# Tuning an antibody against a cyanovirin-N domain

The target is a cyanovirin-N domain-containing protein from Serendipita vermifera MAFF 305830.

Target sequence: MSFQLTSSDINLRGPILMARAKDTEGNWQDASLDLDTIFGNVNGELVFGEQGFSETADEYSVNVDDDGSVWLSATLKTDDDELNTSKICIDEYIMNDNGELKPVSTN

Starting antibody Fv, with its heavy chain (HC) and light chain (LC) each numbered sequentially: VH: QVQLVQSGAEVKKPGASVKVSCKVSGYTFTSYVIHWVRQAPGKGLEWMGGFIPSFGSQIYAQKFQGRVTMTEDTSTDTAYMELSSLRSEDTAVYYCATGDPRRSLFLGLDPWGQGTLVTVSS VL: QSVVTQPPSVSAAPGQKVTISCSGSSSNIGRRYVSWYQQLPGTAPKLLIYDKKPASSGIPDRFSGSKSGTSATLGITGLQTGDEADYYCGTGDLSLLGLVFGGGTKLTVL

Predicted structure:
């Protein structure tokens, strides 16, 4: 189950995603996931499966849309030292595992 | 250009296993998610699961969890889907397809392999 | 019983417009973009629509997508006999954390 369905107070502290995540007993836990461990910059675009996106970012943020979708936005250096703004919806990449934020996987 | 080339057709008996391969060329294999989708004769598309080579992790559709294994070999840029305990209802064309991790894990599968017919008959 | 449903068939004459619907729920179409796939007879599916627009410049802009609430629509204008195919919607489902397809719609061009 995607973290955004069971999490609140979603924000960033540096590149670290912060949230209150509901565990399987219904209790809210303080949870975090370092987005630099799962997103990188490839020629000015955010890419899941790469690392360290914030190291070449001029600025970056997380925003929750009206429908509850959570977006990571970053202004990233391209290979030509230009800046490109890239956005990725992180709902599909991050799960809530009993009050802990983790990259998506079956087991 | 990215291309996905799958192994040839297979005929299996009930209770056997099948392992279908999908060779990826034209880009860095570790950057893309490999999905497996099947289609029974005259039926619609059915997602079986996906494999994320960069993390070595997988997401299986609940219907196939326990029967399916999705793996990859980075030295040959080849993804594999193995389905066990085959039944006649598993007769289908099995497709691999790529998802672009720069956008959505599930949105927009492109390109697709040519498909592999697996026939399960007694 | 598909999580996401489509009409089994639609038909229209060459040059006309047709729409194909795709109905889901708040955990999929209500929160996720929808892709559309074209499958010509005897071939693999092909990504046609990414979100609302043609997925690549090789796909005519007479193909379009739209979404309202938990439903999505593929629109095809200026129908050609070569458009005769099966069409599938596909989207992510956040509750299942997986890809769901509609049951498919056969388009006949008369």
């Amino acid at each position: 189950m995607s973290f955004q369905l069971t999490s609140s107070d979603i924000n960033l502290r540096g590149p670290i995603l912060m949230a209150r995540a509901k565990d399987t007993e219904g209790n809210w836990q303080d949870a975090s996931l370092d987005l630099d461990t799962i997103f990188g910059n490839v020629n000015g675009e955010l890419v899941f499966g790469e690392q360290g996106f914030s190291e070449t970012a001029d600025e970056y943020s997380v925003n929750v849309d009206d429908d509850g979708s959570v977006w990571l936005s970053a202004t990233l250096k391209t290979d030509d030292d230009e800046l490109n703004t890239s956005k990725i919806c992180i709902d599909e990449y991050i799960m809530n595992d009993n009050g802990e934020l983790k990259p998506v996987s079956t087991n | 250009q990215v291309q996905l080339v799958q192994s040839g057709a297979e005929v299996k008996k009930p209770g056997a296993s099948v392992k279908v391969s999908c060779k990826v060329s034209g880009y860095t294999f570790t950057s893309y998610v490999i999905h497996w989708v099947r289609q029974a004769p005259g039926k619609g598309l059915e997602w079986m699961g996906g494999f994320i080579p960069s993390f070595g992790s997988q997401i299986y559709a609940q219907k196939f969890q326990g029967r399916v294994t999705m793996t990859e070999d980075t030295s040959t840029d080849t993804a594999y889907m193995e389905l066990s305990s085959l039944r006649s209802e598993d007769t289908a064309v099995y497709y691999c397809a790529t998802g672009d991790p720069r956008r959505s894990l599930f949105l927009g599968l492109d390109p697709w392999g040519q498909g592999t017919l697996v026939t399960v008959s007694s | 019983q598909s999580v996401v449903t489509q009409p089994p068939s639609v038909s229209a004459a060459p040059g006309q417009k047709v729409t194909i619907s795709c109905s889901g729920s708040s955990s999929n179409i209500g929160r996720r973009y929808v892709s559309w796939y074209q499958q010509l007879p005897g071939t693999a599916p092909k990504l046609l629509i990414y979100d609302k627009k043609p997925a690549s410049s090789g796909i005519p802009d007479r193909f379009s997508g739209s979404k309202s609430g938990t439903s999505a629509t593929l629109g095809i204008t200026g129908l050609q006999t070569g458009d005769e195919a099966d069409y599938y919607c596909g989207t992510g489902d956040l509750s299942l954390l997986g890809l769901v397809f509609g049951g498919g719609t056969k388009l006949t061009v008369l």

Every structure and every shift in binding described here is a prediction, with no measurement behind it.

## The light chain and the target's N-terminus

Round 1 makes two changes, LC R31H and LC L97Q. In CDR-L1, R31 hydrogen-bonds to target Q4, while L97 in CDR-L3 rests against target M1, S2 and V104. Introduced together, the changes give a predicted affinity that is severely compromised.

The variant has no reliable bound arrangement to inspect. Histidine may lack the reach of arginine, and glutamine may be too polar for a spot beside methionine and valine, but this round cannot separate the two effects. The starting design remains the baseline, the design that each new variant is built from and compared with.

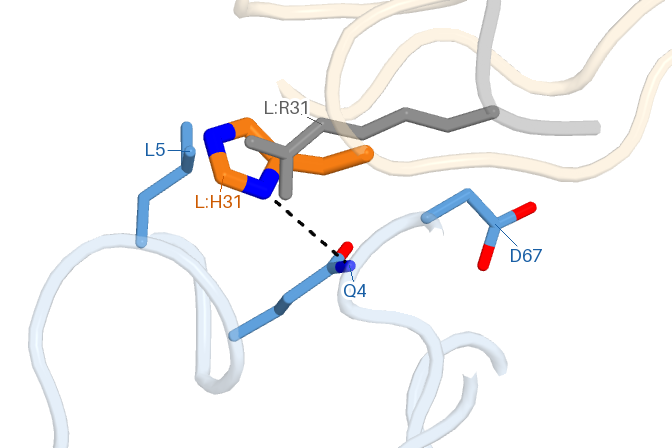
LC R31H near target Q4, L5 and D67, with the old side chain in gray, the new one in orange and target residues in blue. Throughout, dashed lines are the polar contacts of just the one model drawn; some don't hold up in repeat predictions, and the text doesn't count them.

Round 2 tries LC L96Q, at a CDR-L3 position with no consistent contact with the target. With this change in place, the antibody is expected to bind much as before. The glutamine finds no lasting partner either, which probably explains why the added polarity matters so little. The baseline keeps its leucine.

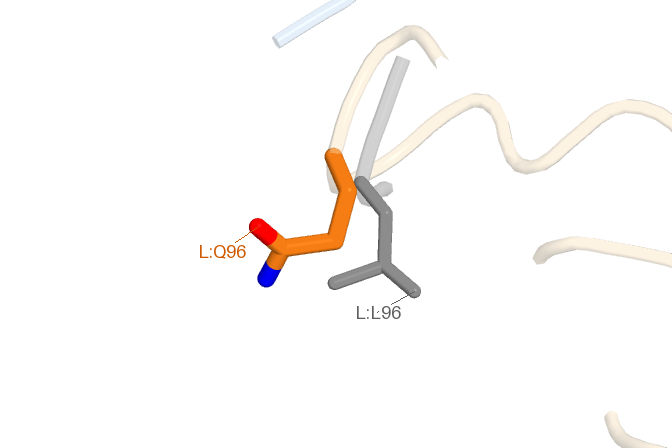
LC L96Q, with no target residue near enough to show.

## The loops around target E92 and Y93

Round 3 moves to CDR-H3 with HC D100S, replacing an aspartate that only grazes target Y93. The predicted interface is far worse than the baseline's.

No dependable binding mode emerges, and so faint a contact does not explain so large a loss. One possibility is that the aspartate helps hold CDR-H3 in shape. It stays in the baseline.

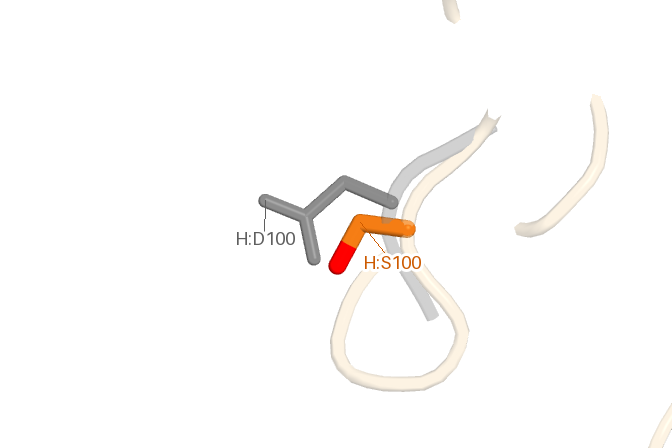
HC D100S overlaid on the baseline's pose, with no target residue within drawing range.

Round 4 tests HC L105A in the same loop. The leucine lies against target E92 and Y93, and its backbone hydrogen-bonds to both. Next to the baseline, the variant is predicted to bind much worse.

Where it would sit on the target is unclear. Alanine can make the same backbone bonds in principle, so the likely problem is the missing bulk, which may both fill the interface and shield those bonds from water. The change is dropped.

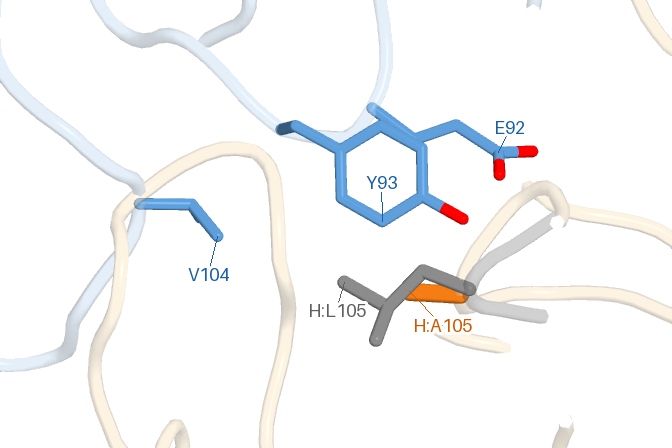
HC L105A overlaid on the baseline's pose, beside target E92, Y93 and V104.

Round 5 makes LC R32H. This CDR-L1 arginine forms salt bridges with target D91 and E92 and also leans on E92. According to the model, the change probably impairs recognition of the target by a wide margin.

The variant cannot be placed with confidence. Histidine is shorter than arginine and mostly uncharged at neutral pH, so it is plausibly a poor partner for two carboxylates. The baseline retains LC R32.

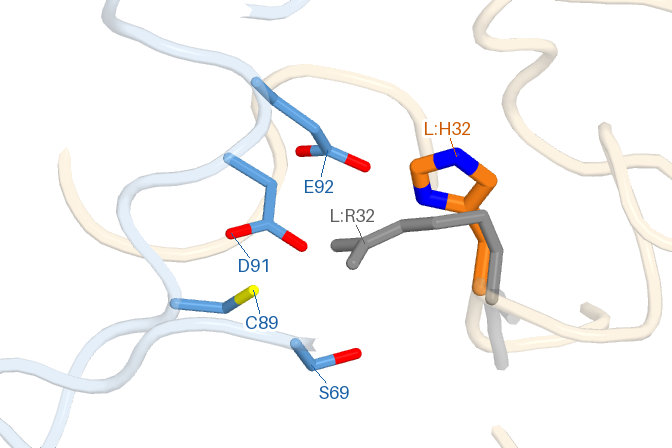
LC R32H overlaid on the baseline's pose, with target S69, C89, D91 and E92.

Round 6 pairs HC R103H with HC L105I in CDR-H3. The arginine only brushes target Y93, while the leucine is the one nestled against target E92 and Y93. For this pair, the model expects binding to fall.

The new contacts are too uncertain to read. Isoleucine keeps leucine's size but branches closer to the backbone, which could disturb a snug fit. Losing the arginine could matter just as much, and neither change is kept.

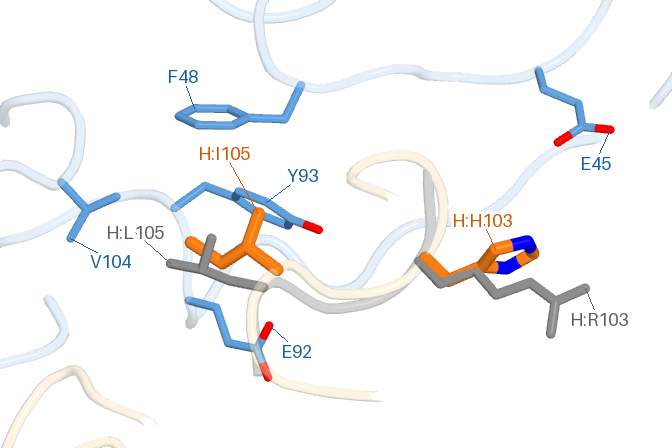
HC R103H and HC L105I among target E45, F48, E92, Y93 and V104.

## The rim of the interface

Round 7 tries HC S57Q in CDR-H2, where the serine makes glancing contact with target V104 and S105. Introduced into the antibody, the change gives a lower predicted affinity.

There is no trustworthy pose to show why. Glutamine may be too long for a place where the target's C-terminal stretch runs close to the loop, near the backbone hydrogen bond between HC Q58 and target T106. The serine stays.

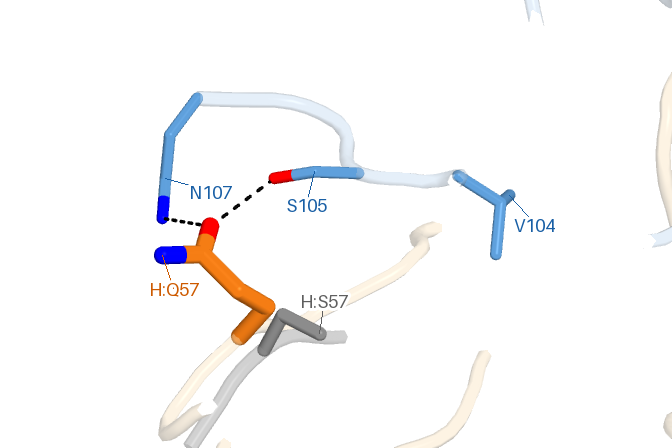
HC S57Q beside target V104, S105 and N107.

Round 8 tries LC Y33E in CDR-L1, where the tyrosine just skims target W71. With the glutamate in place, the antibody is predicted to bind more tightly.

LC E33 has no persistent contact with the target, so direct interactions do not account for the gain. The new contacts appear in CDR-L3, where LC L94 now meets target E92 and LC L97 meets target M95. Removing a bulky ring, or adding a negative charge beside two arginines, may let the light chain settle differently. LC Y33E joins the baseline.

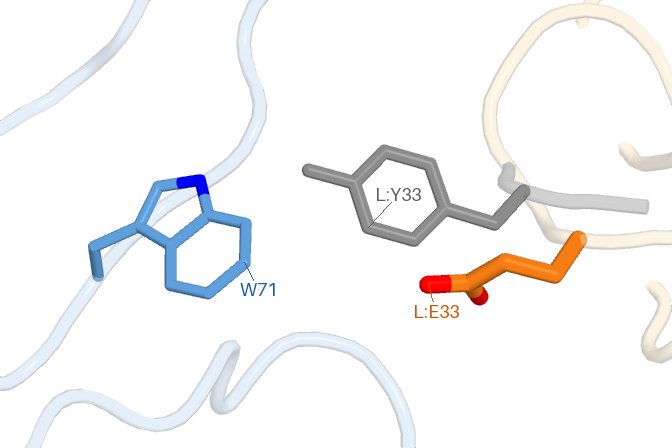
LC Y33E and target W71.

## Light chain loops at D91 and E92, and CDR-H2 at F48 of the target

Round 9 combines LC R32Y and LC L94I. In the current baseline, the arginine lies against target C89 and E92 and forms a salt bridge with E92. The CDR-L3 leucine touches target S2, L5, D91 and E92, and shares a backbone-to-backbone hydrogen bond with S2. The computed interface is much poorer than the baseline's.

The variant yields no convincing bound structure. Tyrosine cannot supply the salt bridge, and isoleucine may fit differently against the target's N-terminus, so either or both could be responsible. The baseline is unchanged.

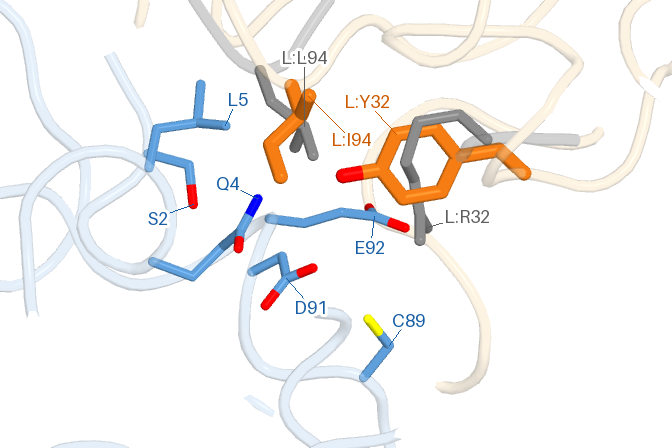
LC R32Y and LC L94I with target S2, Q4, L5, C89, D91 and E92.

Round 10 combines HC S31T and HC F55L. The CDR-H1 serine has no regular partner on the target, while the CDR-H2 phenylalanine sits against target I38, F48 and G49. Compared with the baseline, this variant is predicted to bind far better.

HC L55 still touches target F48, but its other neighbors are now target P103 and V104. CDR-H3 also gains hydrogen bonds: HC R102 pairs backbone to backbone with target F48, and HC R103 reaches the backbone of target L46 and K87. Meanwhile, LC L94 loses touch with target L5.

A smaller, more flexible hydrophobic side chain may let the heavy chain seat more closely. HC T31 makes no consistent target contact, but it could influence loop shape, and neither change is tested alone. Both enter the baseline.

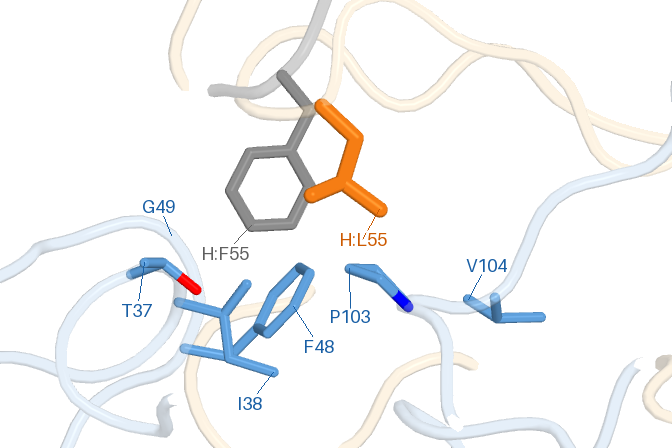
HC F55L amid target T37, I38, F48, G49, P103 and V104.

Round 11 makes LC L94Y. The leucine now contacts target S2, D91 and E92 and still has its backbone bond to S2. By the model's account, the change probably does serious harm to recognition.

The tyrosine keeps that bond and touches target S2, Q4, L5 and D91, but no longer E92. Its large, flat ring seems to lean toward the target's N-terminus, and the new neighbors apparently do not make up for the fit that leucine provides. The change is discarded.

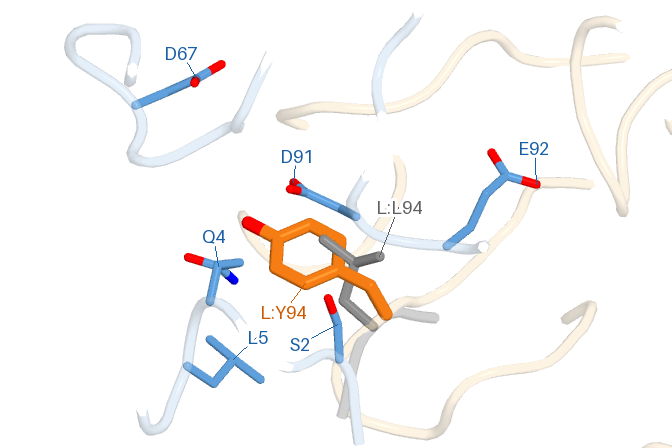
LC L94Y with target S2, Q4, L5, D67, D91 and E92.

Round 12 tries LC L94G, removing that same side chain from its place against target S2, D91 and E92. The model expects binding to drop steeply.

Glycine retains only the backbone bond to target S2. The heavy chain loses contacts too: HC L55 leaves target V104, and the hydrogen bonds from HC R102 to target F48 and from HC R103 to target L46 disappear. Together with round 11, this suggests that a side chain of leucine's size and shape helps position the whole antibody. LC L94 stays.

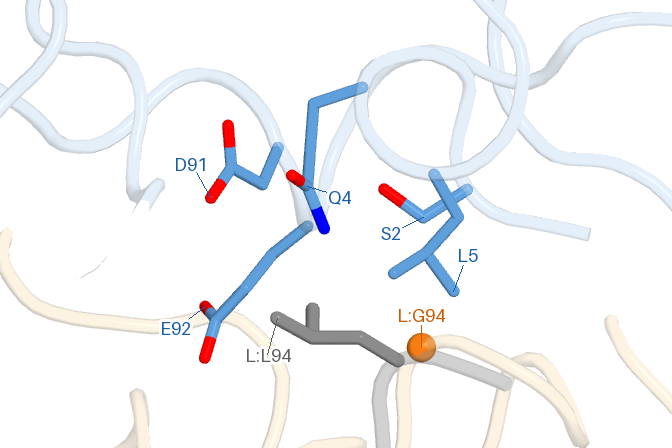
LC L94G beside target S2, Q4, L5, D91 and E92.

Round 13 pairs LC R32F with LC S95A. The arginine rests on target E92 and forms a salt bridge with it, while the CDR-L3 serine only lightly meets target M1 and L5. Introduced together, the changes give a weaker predicted affinity.

The alanine is as peripheral as the serine was. The phenylalanine still lies against target E92, but the salt bridge is gone, and E92 also loses its hydrogen bond from HC S104 and its contact with LC L94. LC R31 gives up its bond to target Q4 and touches target S69.

Neither change is isolated here, but every variant lacking LC R32 fares worse, which points to the value of a long, positively charged side chain. The baseline takes neither change.

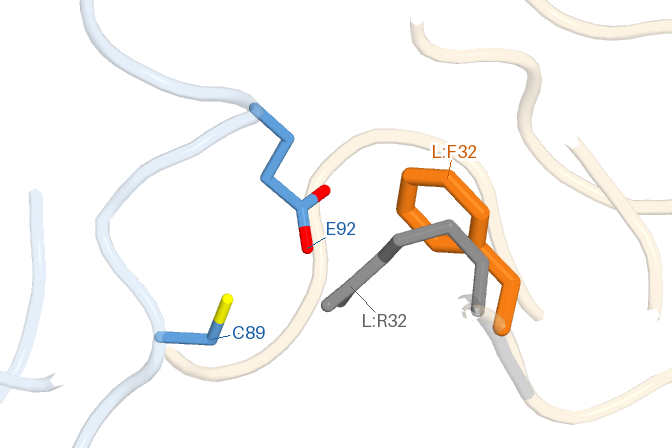
LC R32F next to target C89 and E92.

## Heavy chain contacts with target E92 and V104

Round 14 makes HC S104I in CDR-H3. The serine hydrogen-bonds to target E92, and its backbone bonds to target Y93. With isoleucine in its place, the antibody is predicted to bind far more loosely.

The bound arrangement is uncertain. Isoleucine has no hydroxyl to offer the carboxylate, and its branched bulk probably crowds a closely knit polar site. The baseline keeps the serine.

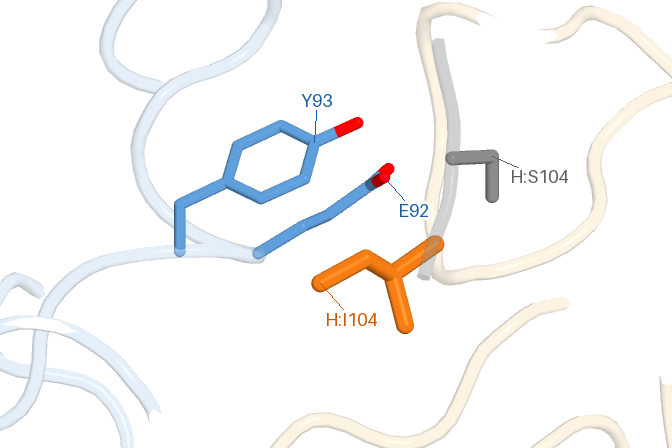
HC S104I with target E92 and Y93.

Round 15 tests HC I59Y in CDR-H2, where the isoleucine presses against target V104. The modelled interface is much worse than that of the baseline.

The tyrosine touches target V104 and S105, and new hydrogen bonds link HC T31 to target E50 and HC S54 to the backbone of target G49. However, HC L55 trades target P103 and V104 for G49, and HC R102 loses its backbone bond to target F48. The larger ring appears to undo part of the seating gained in round 10, a reminder that new hydrogen bonds need not mean a better fit. The change is dropped.

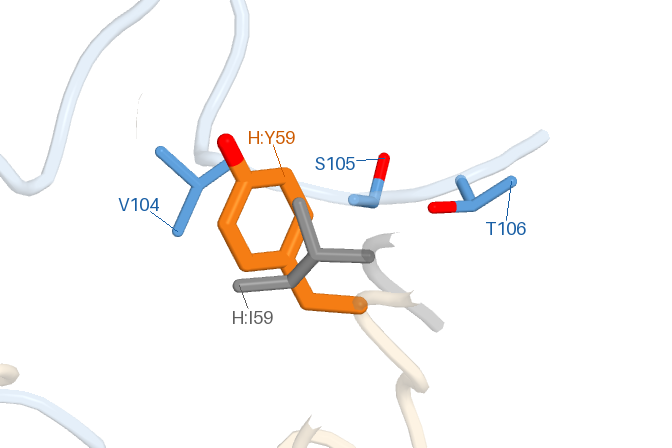
HC I59Y alongside target V104, S105 and T106.

## The edge of CDR-L1

Round 16 tries LC G30N, at a glycine that scarcely reaches target D67. Next to the baseline, the variant is predicted to bind about equally well. The asparagine makes no lasting target contact, so there seems to be room for a side chain but little for it to do. The glycine stays.

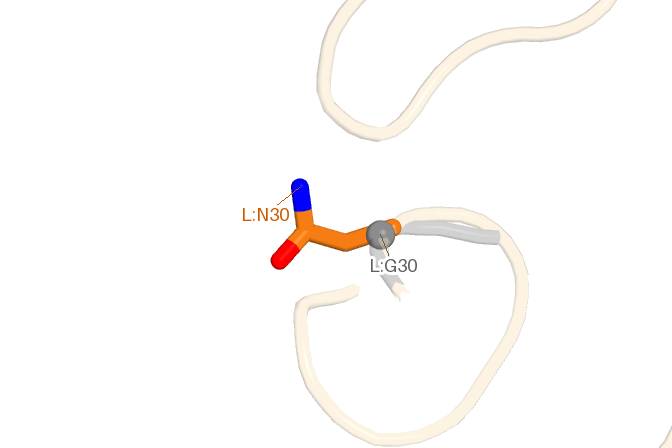
LC G30N, with no target residue close enough to appear.

## The whole interface

The best design carries LC Y33E, HC S31T and HC F55L. It is predicted to bind far better than the starting antibody, and its interface is modelled with confidence.

Final sequence: VH: QVQLVQSGAEVKKPGASVKVSCKVSGYTFTTYVIHWVRQAPGKGLEWMGGFIPSLGSQIYAQKFQGRVTMTEDTSTDTAYMELSSLRSEDTAVYYCATGDPRRSLFLGLDPWGQGTLVTVSS VL: QSVVTQPPSVSAAPGQKVTISCSGSSSNIGRREVSWYQQLPGTAPKLLIYDKKPASSGIPDRFSGSKSGTSATLGITGLQTGDEADYYCGTGDLSLLGLVFGGGTKLTVL

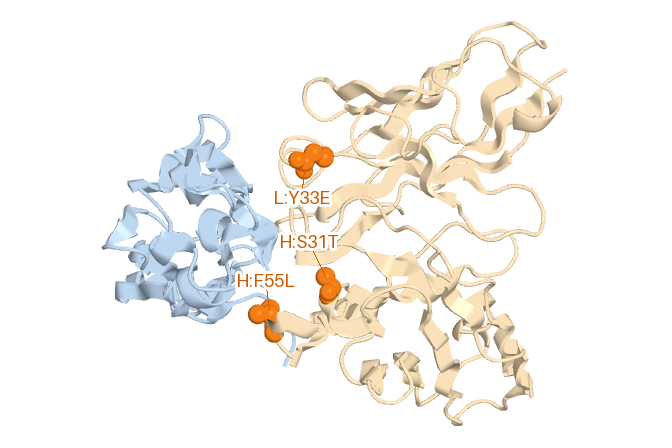
The final complex, with the target in pale blue, the antibody in pale orange and the side chains that differ from the start as orange spheres.

The predictions favor a binder that surrounds target E92 and Y93. That means a long positive side chain at LC 32, a small hydrogen-bond donor at HC 104 and leucine at HC 105, with HC F106 alongside. At the target's N-terminus they favor leucine at LC 94, where both tyrosine and glycine do much worse. LC L97 adds hydrophobic contact nearby, though it is never tested alone.

Around target F48, P103 and V104, the preference is for medium-sized aliphatic side chains: isoleucine at HC 59, and leucine at HC 55, as tested together with HC T31. In that arrangement, HC R102 and HC R103 hydrogen-bond to the target's backbone. At the rim, glutamate is favored over tyrosine at LC 33, while LC 30 and LC 96 each tolerate the polar replacement tried.

The predictions argue against removing the positive charge that faces target E92, putting tyrosine at HC 59 or LC 94, and enlarging the serines at HC 57 and HC 104. They also favor keeping HC D100, since even a residue that hardly meets the target can be costly to replace.